Researcher: The target is acyl carrier protein from Pseudomonadota.

Target sequence: MSLTYENLRDFLVEELALDGEEITADTLLFSSGLVDSFALVTLMTYIENEGGVTIAPTDVKLENFDSISRILAYLESAA

Starting nanobody, numbered sequentially along the chain: QVQLVESGGGMVQPGGSLRLSCAASGFTSQFHLLSWVRRAPGKGPEWVSTIIWFGETASYAESVEGRFTISRDNAKNTLYLQMNSLKPEDTALYYCAKAVYRRKRLYFDYWGQGTQVTVSS

In silico complex, binder last:
């Protein structure tokens, strides 16, 4: 399973209640307060399960996960 | 496949303490939310506490904050609830549950069998 901008945006909207009209690939998710720490866990679980990847807990930081574009870049580098 | 098994319940006097344990296994991701949920006699489920399995972030119901502490030992795959200053109203069947956080609400998709806590004078 490959993760894309579209399925990550849809997940954020449908499962985490974000406003899809206000989300872009560069929208800051955690530092902006749009996504809280419990929602972070839900997102990480989705990424591991749907992306078929293992994410080291030490990699869970804003540099890697604070936007869709950062998440996709992280996953590409971890492949 | 997720398996949750609670233990450590018992009878205790008001003001006493108990420590509950939950053996947890079968997760497909290392990132998950684990919760304690309780059912008092004649009442529906009441959320008690939730912890991020991989970190130290925890949240508590207002009725238990300051008295209960949730923790985990990832090496043993065990969740704990330290309950201090127990009150008769804490009497309940305590469940360990796997939580899913969606749309700003917690939902529980896997439950243990529960362990009974009875606080009586």

Modeller: Every structure and outcome here is a computed prediction, not a measurement.

Researcher: Would you expect aspartate in place of the binder's Phe31 to loosen its hold on the target?

Modeller: Yes, the predicted hold loosens greatly. In CDR1, Phe31 rests against target Met44, Glu48, Ile55 and Val60, and its backbone hydrogen-bonds to Thr45. The variant has no reliable pose, but a negative charge probably suits neither that greasy patch nor nearby Glu48.

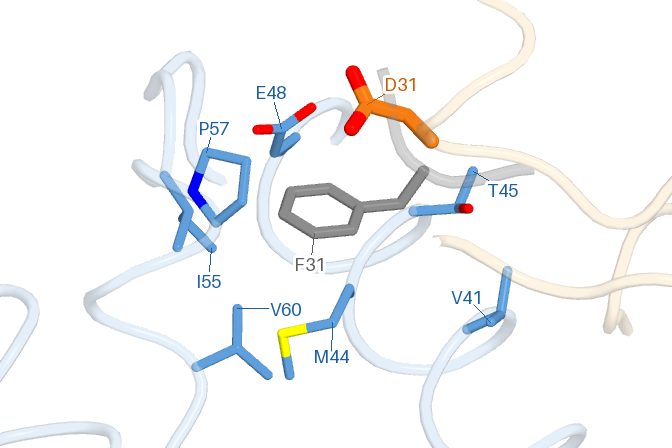
Aspartate (orange) in place of Phe31 (gray), laid onto the earlier pose, with target residues including Met44, Glu48, Ile55 and Val60 in blue. Only one of the repeated predictions is pictured each time, with dashes for its possible hydrogen bonds; the text follows the consensus of the predictions, so the two can differ.

Researcher: Would phenylalanine in place of Leu33, with leucine in place of Arg103, be a step backward?

Modeller: Yes, predicted binding worsens. Leu33 in CDR1 touches target Phe38 and Val41, while Arg103 in CDR3 hydrogen-bonds to the target backbone at Val13, Glu14 and Glu15. The variant cannot be placed confidently; crowding at 33 or losing arginine's polar tip could be responsible.

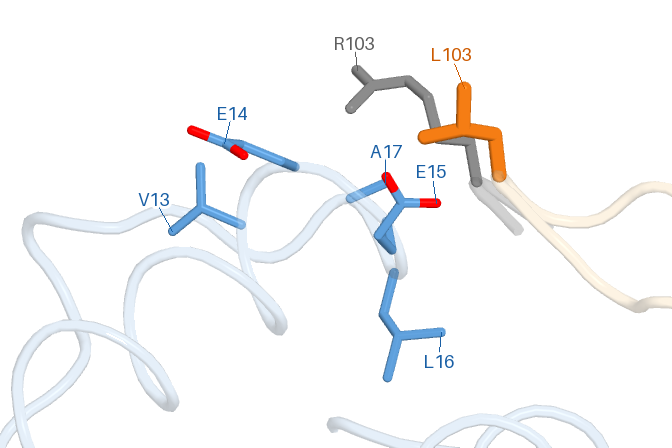
Leucine in place of Arg103, beside target Val13 through Ala17.

Researcher: Does phenylalanine in place of Leu33, with isoleucine in place of Arg103, push affinity up or down?

Modeller: Far down, the prediction says, again without a trustworthy pose. Only position 103 differs from the previous variant, so isoleucine's branching near the backbone may further disturb the loop's fit against target Glu15.

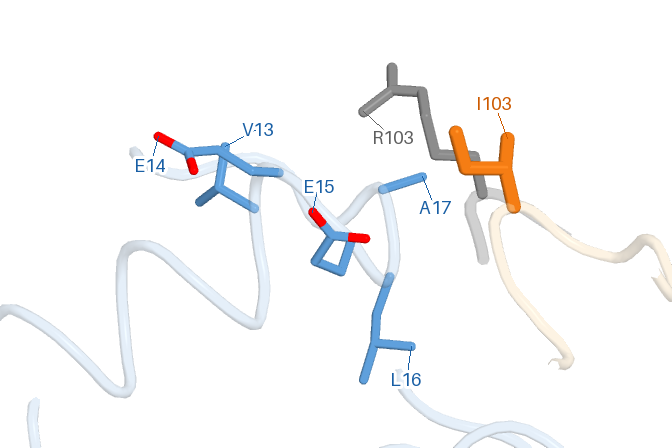
Isoleucine in place of Arg103, beside target Val13 through Ala17.

Researcher: What's the likely effect of glycine in place of Arg102 and glutamine in place of Leu106?

Modeller: Likely a large loss in binding. In CDR3, Arg102 forms a salt bridge with target Glu15, and Leu106 grazes target Phe38. Glycine removes the charge and may slacken the loop, while glutamine adds polarity. The pose is uncertain, and neither mutation can be blamed alone.

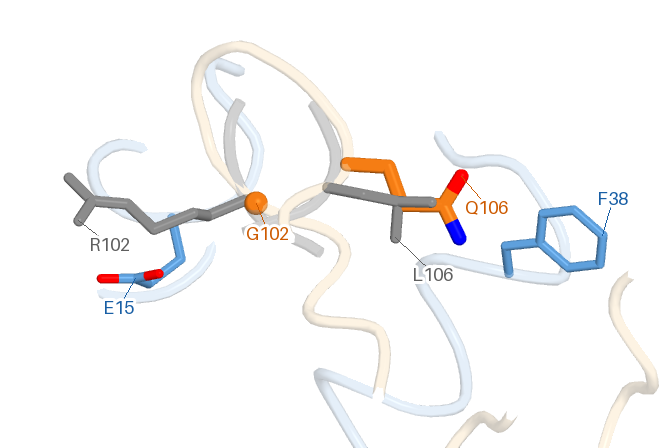
Glycine in place of Arg102 and glutamine in place of Leu106, with target Glu15 and Phe38.

Researcher: Should asparagine in place of Leu106 be considered a gain-of-binding variant?

Modeller: No, it is predicted to lose binding, and no clear pose emerges. Although leucine only brushes target Phe38, this suggests that a nonpolar neighbour suits that ring better than an amide.

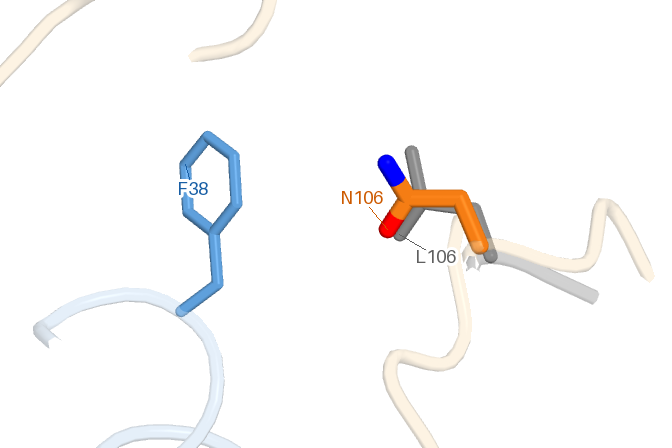
Asparagine in place of Leu106, near target Phe38.

Researcher: Would you expect proline in place of His32 to loosen the hold?

Modeller: Yes, the modelled hold loosens sharply. His32 makes only glancing contact with target Val41 and Thr45, but lies between the binder's Phe31 and Leu33. Proline restricts the backbone and may displace both, though there is no dependable pose to confirm it.

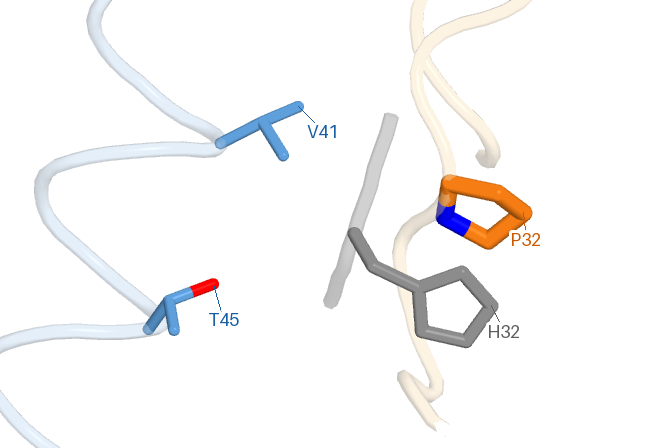
Proline in place of His32, near target Val41 and Thr45.

Researcher: Would valine in place of Ile52 be a step backward?

Modeller: No, in the prediction it is more like standing still. Either side chain at this CDR2 position meets target Ser37, Phe38 and Val41, so isoleucine's extra carbon seems dispensable. The starting design remains the running best.

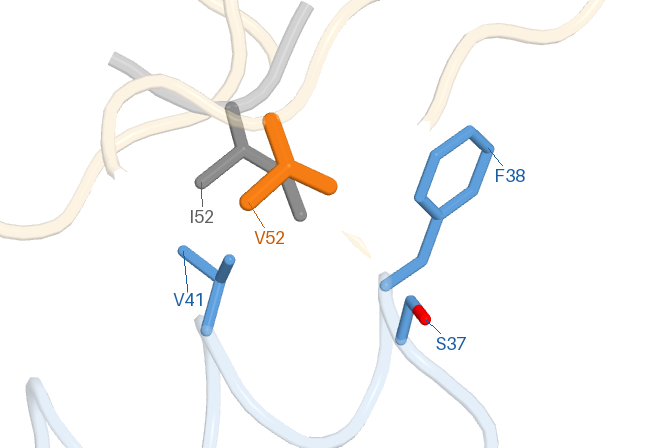
Valine in place of Ile52, with target Ser37, Phe38 and Val41.

Researcher: In your opinion, does valine in place of Leu33 move affinity up or down?

Modeller: Down, as computed. Leucine reaches target Phe38 and Val41, and the shorter valine may fall short of them, although the variant's placement is unresolved.

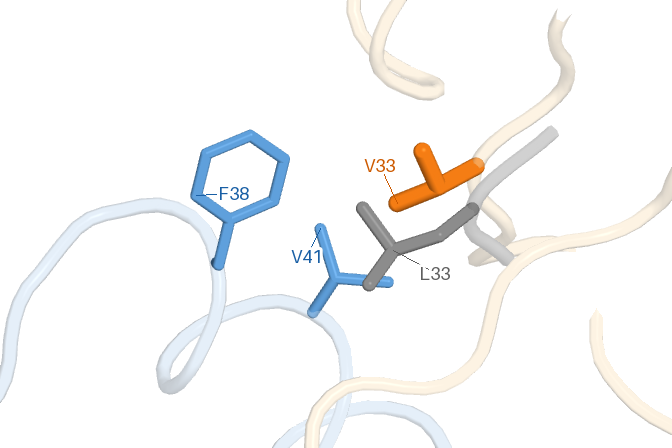
Valine in place of Leu33, with target Phe38 and Val41.

Researcher: What's the likely effect of phenylalanine in place of Tyr101 and serine in place of Lys104?

Modeller: Likely a loss in binding. Tyr101 in CDR3 lies against target Asp36, Phe38 and Ala39 and hydrogen-bonds to Asp36, whereas Lys104 just skims target Leu34. Losing tyrosine's hydroxyl could matter, but so could losing lysine's charge near an acidic protein. No convincing pose separates those explanations.

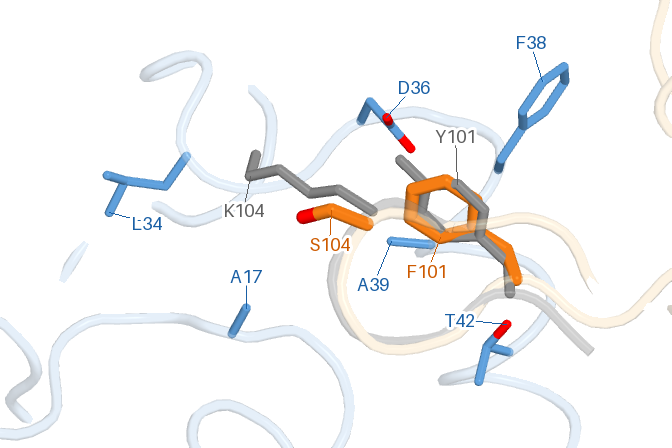
Phenylalanine in place of Tyr101 and serine in place of Lys104, with target Leu34, Asp36, Phe38 and Ala39.

Researcher: Should aspartate in place of Thr57, with threonine in place of Val100, count as a gain-of-binding variant?

Modeller: Yes, it gains predicted binding and becomes the running best. In CDR2, Thr57 hardly reaches target Ser37, while aspartate sits against it and forms a hydrogen bond. Position 100 in CDR3 has no lasting target contact either way. Binder Phe31 also picks up target Pro57. The new bond may help, but neither mutation is isolated.

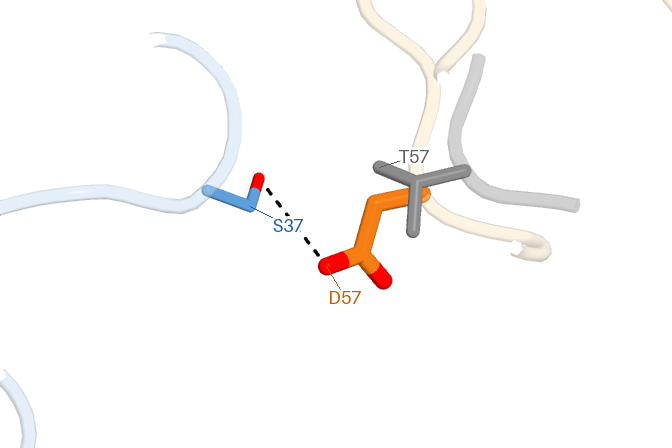
Aspartate in place of Thr57, beside target Ser37.

Researcher: Would you expect leucine in place of Ile52 and arginine in place of Asp57 to loosen the hold?

Modeller: Yes, it loosens in the model. Leucine keeps the contacts with target Ser37, Phe38 and Val41, but arginine loses the hydrogen bond to Ser37 and scarcely touches it. That loss or leucine's different shape could explain the decline.

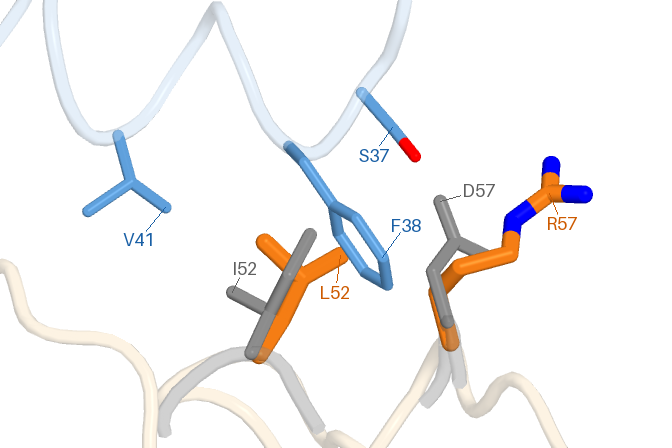
Leucine in place of Ile52 and arginine in place of Asp57, with target Ser37, Phe38 and Val41.

Researcher: Would glycine in place of Thr50 and tryptophan in place of Tyr101 be a step backward?

Modeller: Yes, expected binding worsens severely, leaving no credible pose. Thr50 in CDR2 and Tyr101 both press against target Phe38. Glycine removes a side chain there, while tryptophan adds bulk and lacks tyrosine's hydroxyl for bonding to target Asp36. Either might spoil the fit.

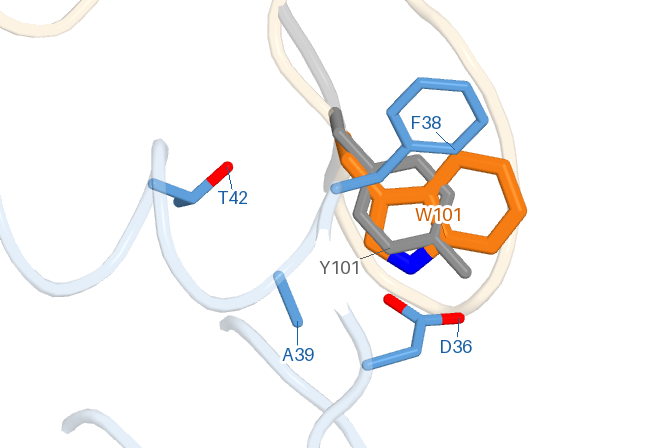
Tryptophan in place of Tyr101, with target Asp36, Phe38, Ala39 and Thr42.

Researcher: Which way does isoleucine in place of the binder's Gly55 push affinity?

Modeller: Up, by a large predicted margin, so it joins the running best. Neither residue at this CDR2 position touches the target consistently. Binder Leu106 gains contact with target Phe38 as binder Ser59 loses it, and Asp57 lets go of target Ser37. These contacts don't explain so large a gain.

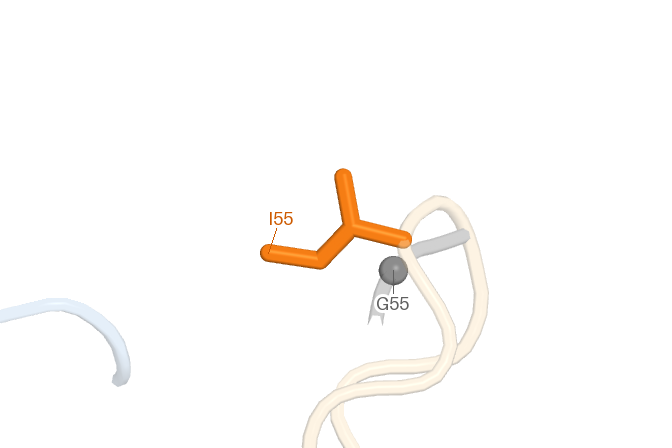
Isoleucine in place of Gly55, with no target residue close enough to draw.

Researcher: What's the likely effect of leucine in place of Phe54?

Modeller: Likely weaker binding. In the running best, this CDR2 ring covers target Leu40, Pro57 and Val60. Leucine retains the last two but misses Leu40, and binder Gln30 loses contact with Pro57. The broader ring probably fills this hydrophobic surface better.

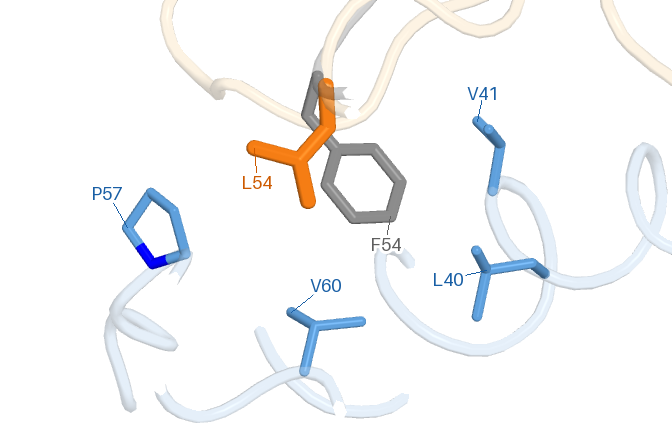
Leucine in place of Phe54, with target Leu40, Val41, Pro57 and Val60.

Researcher: Is tyrosine in place of His32, with valine in place of Ile52, a gain-of-binding variant?

Modeller: Yes, computed binding improves, and both mutations enter the running best. Position 32 still only grazes target Val41, and 52 still meets Ser37 and Phe38. Binder Asp57 regains its bond to Ser37, while Tyr101 loses target Asp36. Valine alone is neutral in the starting design, which hints at tyrosine, but the background differs and the contacts leave the cause open.

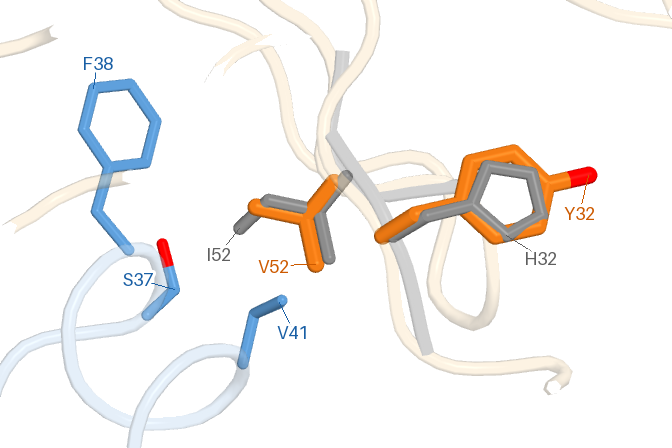
Tyrosine in place of His32 and valine in place of Ile52, with target Ser37, Phe38 and Val41.

Researcher: Would you expect threonine in place of Val52 to loosen the hold?

Modeller: Yes, the predicted hold is far weaker. Threonine keeps target Ser37 and Phe38 and even adds Val41, so lost contact is not the explanation. It resembles valine in shape but swaps a methyl for a hydroxyl, which is probably costly to bury against nonpolar side chains.

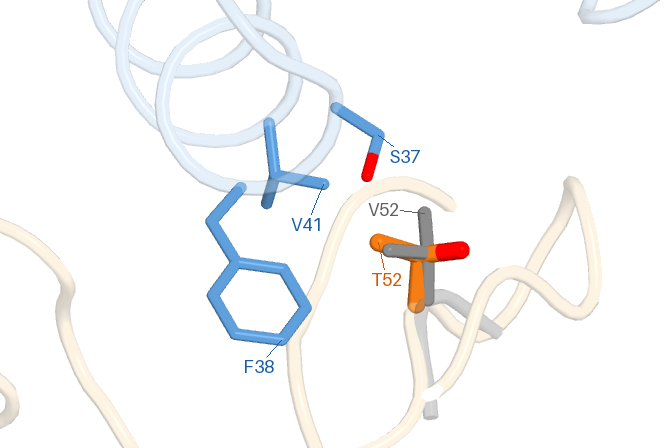
Threonine in place of Val52, with target Ser37, Phe38 and Val41.

Researcher: Which design is best overall?

Modeller: The one carrying Tyr32, Val52, Ile55, Asp57 and Thr100, predicted to bind far better than the start.

Its sequence: QVQLVESGGGMVQPGGSLRLSCAASGFTSQFYLLSWVRRAPGKGPEWVSTIVWFIEDASYAESVEGRFTISRDNAKNTLYLQMNSLKPEDTALYYCAKATYRRKRLYFDYWGQGTQVTVSS

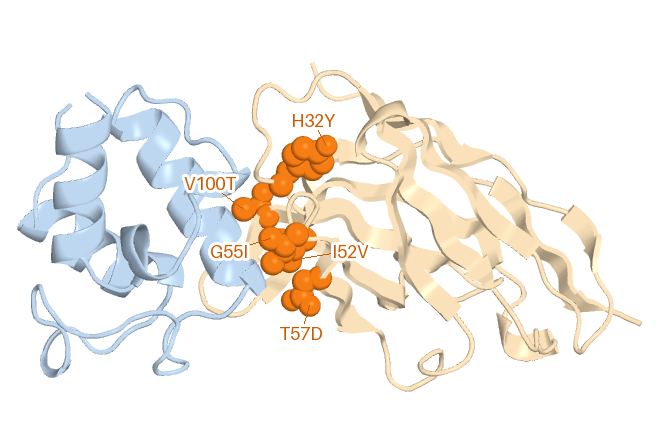
The final complex, with the target pale blue, the binder pale orange and side chains that differ from the start as orange spheres.

Researcher: What does this target want from a binder?

Modeller: The predictions favor hydrophobic cover for two areas. Target Phe38 is surrounded by binder Leu33, Thr50, Val52, Ser59, Tyr101 and Leu106, with leucine preferred at 33 and 106, and valine or isoleucine at 52. The target surface formed by Leu40, Met44, Ile55, Pro57 and Val60 takes the aromatic rings of binder Phe31 and Phe54.

Polar contacts complete the modelled interface: binder Ser29 bonds to target Glu48, Asp57 to target Ser37, and Arg102 and Arg103 to target Glu15 and the adjoining backbone. Isoleucine at binder position 55 is strongly favored despite having no steady contact.

The predictions argue against aspartate at 31, proline at 32, smaller side chains at 33 or 54, and polar ones at 52 or 106. Replacing Tyr101, Arg102 or Arg103 also looks risky, though that evidence comes only from paired mutations.